# Side-chain changes in a nanobody against an AraC-type DNA-binding domain

The nanobody covered a largely helical surface of its target, an AraC-type DNA-binding domain-containing protein from Eubacteriales. There, a helix and its adjoining loop presented a hydrophobic patch bordered by charged and polar side chains.

Target sequence: MMMYDDFIRRVHKHRTNPNLSMQIQKCVDYIEMNLDKKIVAEDLAALVGYTEYYLTHKFKEETGLSVTNYVKFAKVERAKVLLKSTPFSVREISEQLGFSTRNYFSAVFQQVTGKTPMEFRET

Starting nanobody: QVKLQESGGGLVQPGESLTLSCAVSVRISINYYVGWYRQAPGKQREMVASIISSGRAYYLDSVKGRFTVSRDNTKNTVKLQMNSLKPEDTAIYYCNALKIYYPSATHYWGQGTQVTVSS

Backbone model:
């Protein structure tokens, strides 16, 4: 499984890296603009005129991450900013990022960062 | 540059209502949060209400049920309806915009409007 630091490096790399196809760049832009929602590969495929099968393979080939993992990591990145820059509770942040429960959000956050959301806020 | 201009503050008696308005130079989006903070003398600034791009609103516990934040994206305004005002609501109220650009975020502030609830 790709380490969180590798995700950060890949996200920054592809933001300045011309190797992404137009279609995959459009998917990444859509994800970044819709982090408050549940994002599924089916919607991305429709966005760029691909079958879901072709999209999932092309997305992973070009970004190094599945759609699911890319979305998860992008949401955790947004959560880190909200935890440091706003007084929102952990529950409120989880809701803003479209997680079904606070507990699931906290588990995902800890899996990715090694800290609970509260521990991260206090660092 | 984000510009924020508040209006609607004043002096009222307990139990009365006020509406604060904020003209904001940016649209609320996933990358821009707009809301209201307040600061009473000698106290730290605290978030009172915030409204996010989905239209969902968040409130300080002590004002829930009394205050309502709303937006009009066509007029780029955010309003705070303050009902059942109490002396402890006395403060300078600030409109705030938070611009999120990973890994950073920046708060932009209006000049503030005084709300005084007489005792």
């Amino acid at each position: 499984m790709m380490m969180y630091d590798d995700f950060i490096r890949r996200v920054h790399k592809h933001r300045t890296n011309p190797n992404l196809s137009m279609q995959i760049q459009k998917c990444v832009d859509y994800i970044e603009m819709n982090l408050d929602k549940k994002i599924v590969a089916e919607d991305l495929a429709a966005l760029v005129g691909y079958t879901e099968y072709y999209l999932t393979h092309k997305f992973k080939e070009e970004t190094g991450l599945s759609v699911t993992n890319y979305v998860k990591f992008a949401k955790v990145e947004r959560a880190k900013v909200l935890l440091k820059s706003t007084p929102f509770s952990v529950r409120e942040i989880s809701e803003q990022l479209g997680f079904s429960t606070r507990n699931y959000f906290s588990a995902v956050f800890q899996q990715v960062t090694g800290k609970t959301p509260m521990e991260f806020r206090e660092t | 540059q984000v510009k924020l201009q508040e209006s609607g503050g004043g002096l009222v008696q307990p139990g009365e209502s006020l509406t604060l308005s904020c003209a904001v130079s940016v649209r609320i989006s996933i990358n821009y949060y707009v809301g209201w903070y307040r600061q009473a003398p000698g106290k730290q600034r605290e978030m009172v209400a915030s409204i996010i791009s989905s239209g969902r609103a968040y409130y300080l516990d002590s004002v829930k049920g009394r205050f309502t934040v709303s937006r009009d994206n066509t007029k780029n305004t955010v309003k705070l309806q303050m009902n059942s005002l109490k002396p402890e609501d006395t403060a300078i109220y600030y409109c705030n915009a938070l611009k999120i650009y990973y890994p950073s975020a920046t708060h932009y502030w209006g000049q503030g409007t005084q709300v005084t609830v007489s005792s």

Residues are numbered sequentially along each chain, not by an antibody scheme. Target V81, L82, P87 and F88 formed the patch, with R78, S85, E92, E95 and Q96 around it, and the site extended to target H12, M33 and D36. All structures and outcomes described here were computed, and none was tested experimentally.

1. The swap Y33→I in CDR1 underperformed the starting design in silico and was dropped. The tyrosine had rested against target L82, F88 and Q96 and hydrogen-bonded to Q96, whereas the shorter isoleucine reached only F88. Binder I30 and N31 also lost their hydrogen bonds to target R78, suggesting that Y33 helped seat the loop.

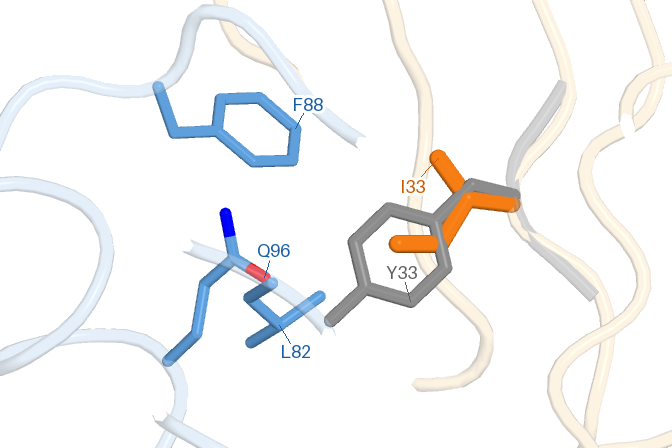
Y33→I beside target L82, F88 and Q96, with the old side chain in gray, the new one in orange and target residues in blue. In every panel, a dashed line is a polar contact in that particular model; the text counts only contacts that most of the models share.

2. With H107→Q in CDR3, the modelled interaction became much weaker. Histidine had hydrogen-bonded to the backbone of target S85, which glutamine only grazed, and bonds from binder I30 to target R78 and from binder Y102 to target E77 disappeared. The rigid ring may have placed its polar group more precisely, and it was retained.

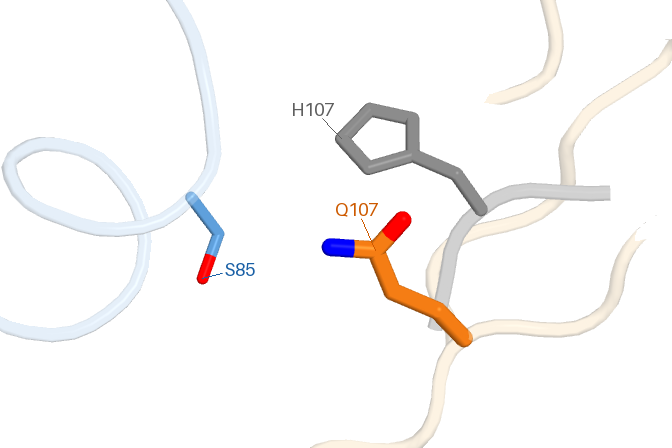
H107→Q beside target S85.

3. Y58→K in CDR2 underperformed by a wide margin in silico and was discarded. The ring had lain against target F88, E92 and Q96. Lysine still touched F88 and formed a salt bridge with E92, but binder M47 and S50 lost contact with F88. An exposed charge pair apparently could not replace aromatic packing.

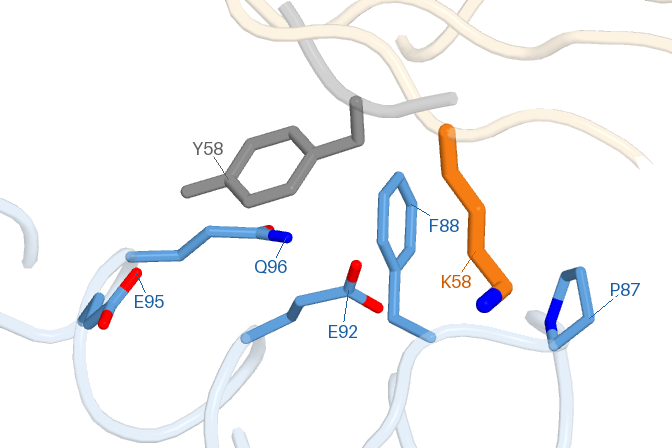
Y58→K among target P87, F88, E92, E95 and Q96.

4. A105→G in CDR3 left the modelled interaction about the same, so the starting nanobody remained the best design so far. Alanine had only brushed target V81 and S85. Glycine made a backbone hydrogen bond to S85, perhaps offset by the loss of the bond between binder Y102 and target E77.

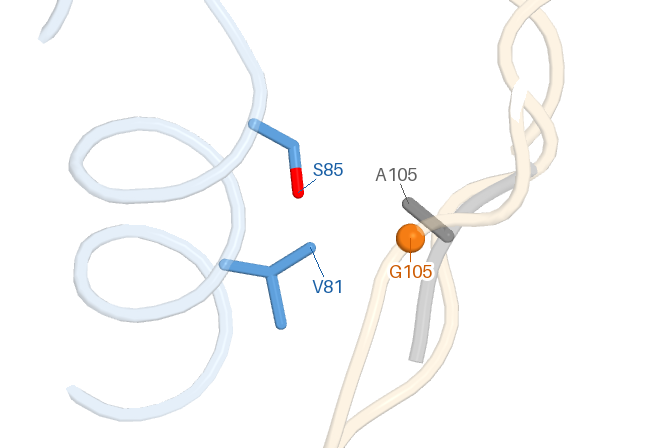
A105→G near target V81 and S85.

5. P103→G, also in CDR3, outperformed the starting design in silico and was carried forward. Proline had made scant contact with target V81, while the glycine backbone hydrogen-bonded to target H12. Binder N31 moved its hydrogen bond from target R78 to the E32 backbone, binder S53 bonded to target D36, and binder I100 reached target L82. Removing proline's constraint probably let the interface resettle, at the cost of binder L98's contact with target S85 and binder Y102's bond to target E77.

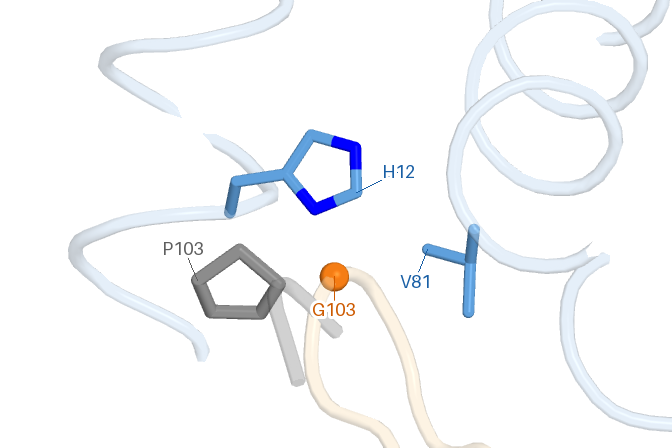
P103→G with target H12 and V81.

6. The modelled interaction weakened sharply with Y33→W, and tyrosine stayed. Tryptophan preserved the packing and the hydrogen bond to target Q96, and even reached target R78. However, binder I30 lost contact with target D36 and its bond to R78, and binder S53 lost its bond to D36. The larger ring seems to have displaced its neighbours.

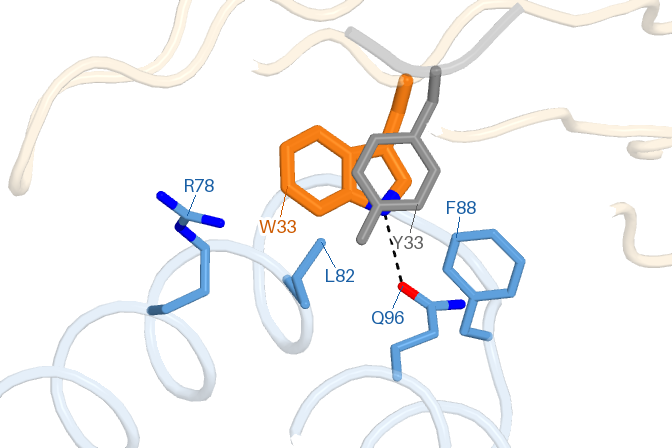
Y33→W among target R78, L82, F88 and Q96.

7. This round combined S50→A and A57→T in CDR2 with S104→T in CDR3, and it outperformed the best design so far in silico. All three swaps were kept, although none of the new side chains touched the target consistently. Position 50 gave up target F88, binder Y58 shifted from target E92 to P87, and binder H107 lost its bond to target S85. These contacts did not explain the gain, and no single swap could be credited.

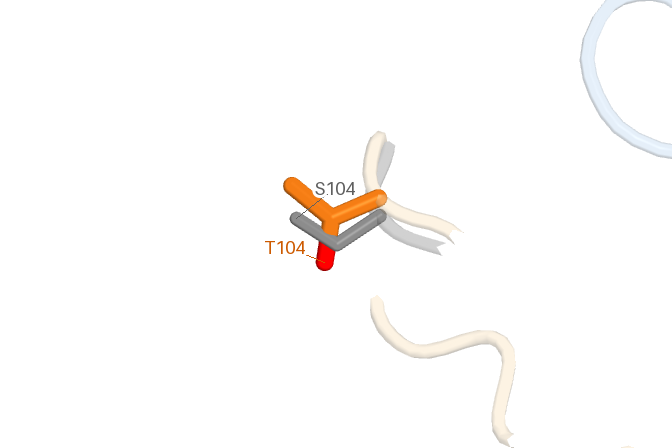
S104→T, with no target residue near enough to be drawn.

8. I100→Y in CDR3 made the modelled interaction far weaker and was rejected. Isoleucine had fitted against target R78, V81 and L82, with its backbone hydrogen-bonded to R78. Tyrosine bonded to the R78 backbone instead and lost L82, while binder I30 and N31 lost their bonds to target R78 and E32. The ring was probably too bulky for the site.

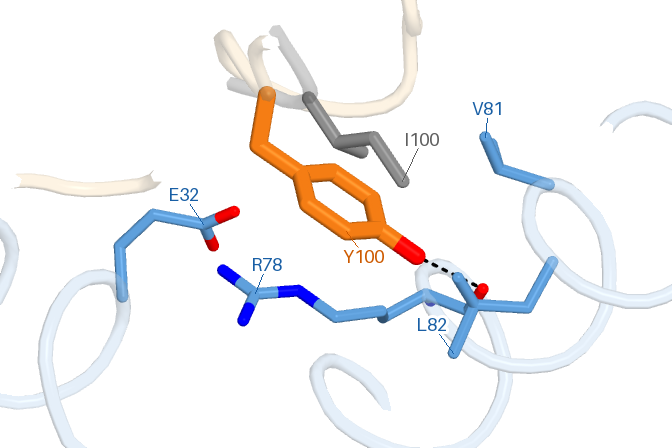
I100→Y among target E32, R78, V81 and L82.

9. At the same position, I100→L underperformed in silico, so isoleucine remained. Leucine preserved the contacts with target R78 and L82 but missed V81. Because these side chains are isomers, the result suggested that branching mattered as well as hydrophobicity.

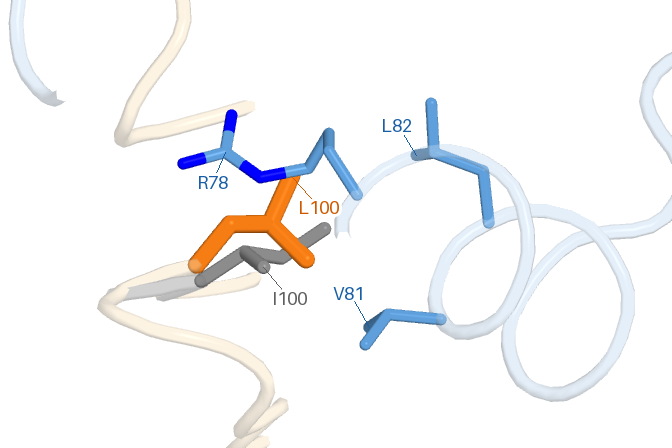
I100→L beside target R78, V81 and L82.

10. The modelled interaction grew stronger with S54→G in CDR2, which joined the best design so far. Neither residue engaged the target steadily, but nearby binder R56 now lay against its salt-bridge partner, target E95. Glycine may have allowed a turn that positioned the arginine better.

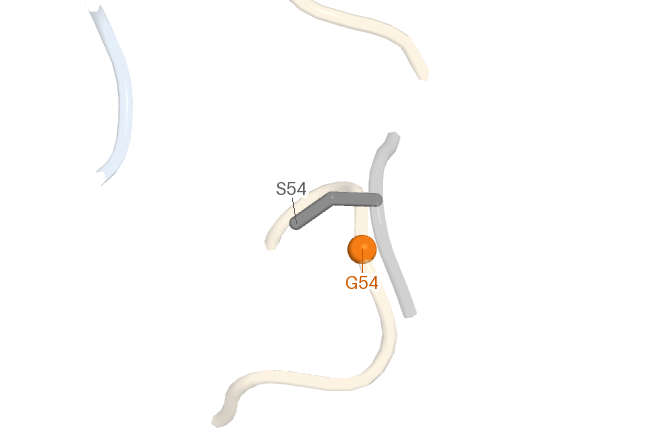
S54→G, with no target residue within drawing distance.

11. Y33→D underperformed heavily in silico and was not kept. The prediction gave no reliable placement for this variant, so its contacts could not be compared with those of tyrosine. A short, charged side chain would plausibly be a poor partner for hydrophobic target L82 and F88.

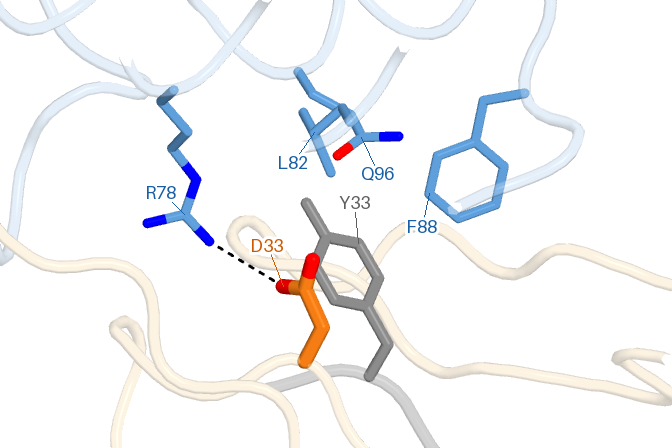
Y33→D with target R78, L82, F88 and Q96.

12. With Y58→N, the modelled interaction became weaker, and the swap was dropped. Tyrosine had covered target P87 and F88, whereas asparagine kept F88, lost P87 and hydrogen-bonded to target E92. As with lysine, a polar link to E92 apparently failed to compensate for the ring.

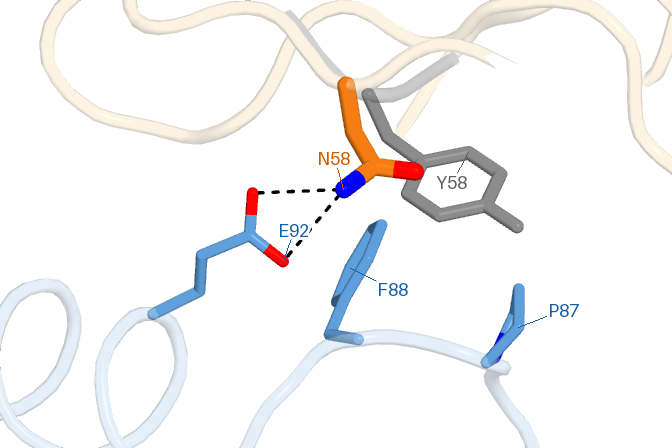
Y58→N beside target P87, F88 and E92.

13. Y58→F performed on a par with the best design so far in silico and was not adopted. Phenylalanine covered target P87 and F88 just as tyrosine had, although binder Y102 lost its packing against target H14. The ring at position 58 therefore seemed to matter more than the hydroxyl.

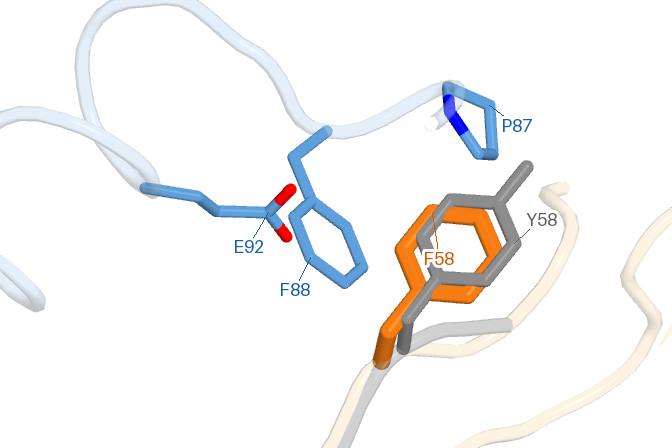
Y58→F beside target P87, F88 and E92.

14. Together, Y33→F in CDR1, I52→F in CDR2 and Y102→F in CDR3 greatly weakened the modelled interaction and were discarded. Binder F33 kept its packing but could not hydrogen-bond to target Q96, and binder F52 touched target F88 and Q96 as before. Position 102 lost its hydrogen bonds to target H14, D29 and the V28 backbone, although binder Y101 picked up a bond to D29. The missing hydroxyls were a plausible cause, but the round did not separate the swaps.

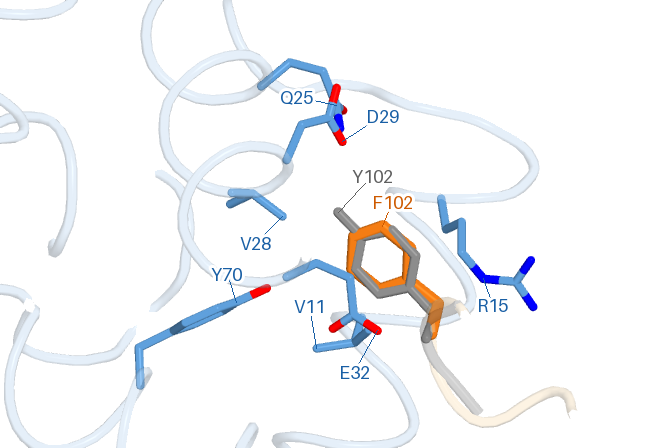
Y102→F among target V11, R15, Q25, V28, D29, E32 and Y70.

15. Y101→H in CDR3 made little difference in silico, and tyrosine was retained. It had rested on target E32 and bonded through its backbone to target R15, whereas histidine simply leaned on R15. Small contact changes at binder I100 and Y102 had no evident net effect.

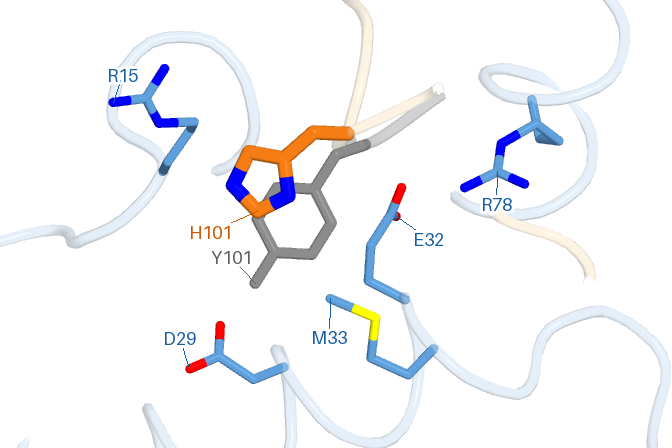
Y101→H near target R15, D29, E32, M33 and R78.

16. A far weaker modelled interaction followed I30→G in CDR1, which was rejected. Isoleucine had contacted target D36 and Q96, with a backbone hydrogen bond to target R78, while glycine merely skimmed target M33 and R78. Binder N31, Y33 and Y102 also lost contacts, suggesting that I30 braced the wider interface.

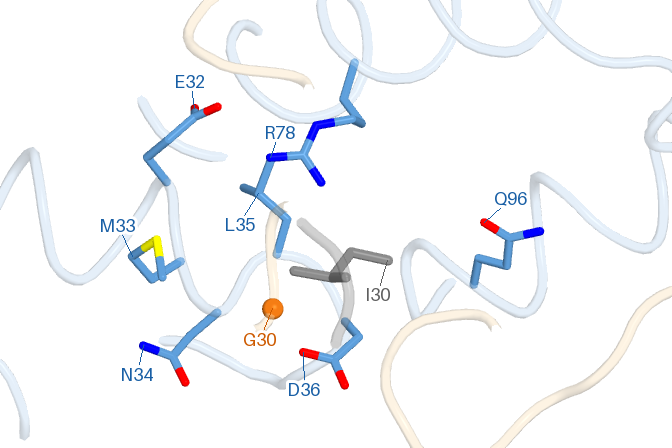
I30→G near target E32, M33, D36, R78 and Q96.

17. Y101→M left the modelled interaction essentially unchanged and was not carried forward. Methionine kept the contact with target E32 without the backbone bond to target R15, and binder I52 gained contact with target E92. Position 101 again appeared tolerant.

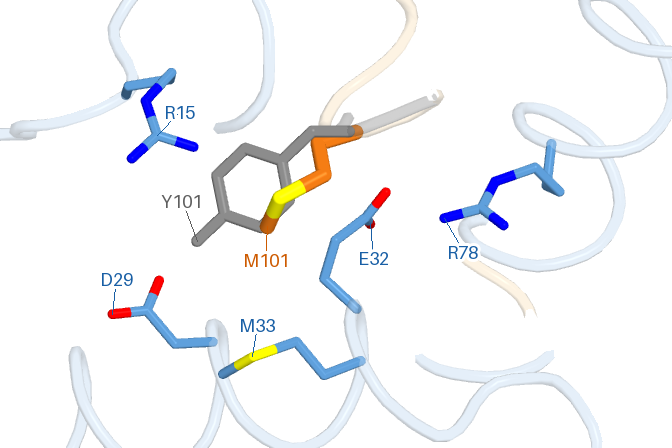
Y101→M near target R15, D29, E32, M33 and R78.

The best design overall emerged in round 10 and carried S50→A, S54→G, A57→T, P103→G and S104→T. It far outperformed the starting nanobody in silico, and its interface was predicted with confidence.

Final nanobody: QVKLQESGGGLVQPGESLTLSCAVSVRISINYYVGWYRQAPGKQREMVAAIISGGRTYYLDSVKGRFTVSRDNTKNTVKLQMNSLKPEDTAIYYCNALKIYYGTATHYWGQGTQVTVSS

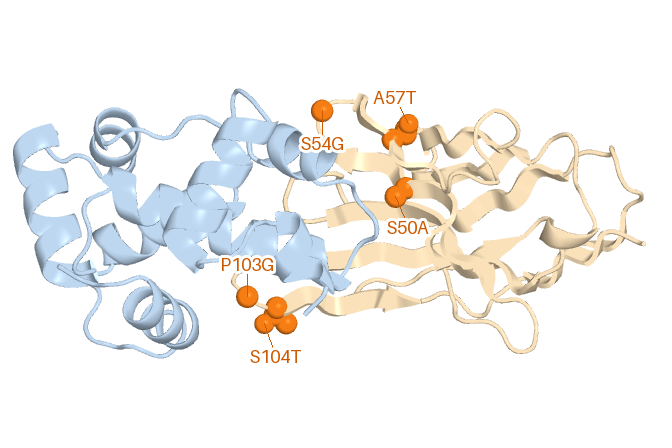
The whole final complex, with the target in pale blue, the binder in pale orange and the side chains that differ from the start as orange spheres.

The predictions favored a close fit over the hydrophobic patch: binder Y33 against target L82, F88 and Q96, binder I100 against target R78, V81 and L82, and tyrosine or phenylalanine at position 58 over target P87 and F88. Binder M47 and I52 completed this cover. At the polar margins, the favored design set binder I30 against target D36 and Q96, paired binder R56 with target E95, and hydrogen-bonded binder Y102 to target H14, V28 and D29, although R56 and Y102 were never varied alone. Glycine was favored at loop positions 54 and 103, histidine was preferred to glutamine at 107 in the starting design, and position 101 accepted varied side chains.

The predictions argued against enlarging positions 33 or 100, changing the branching at 100, putting a small or charged residue at 33, removing the side chain at 30, or trading the ring at 58 for a polar contact with target E92.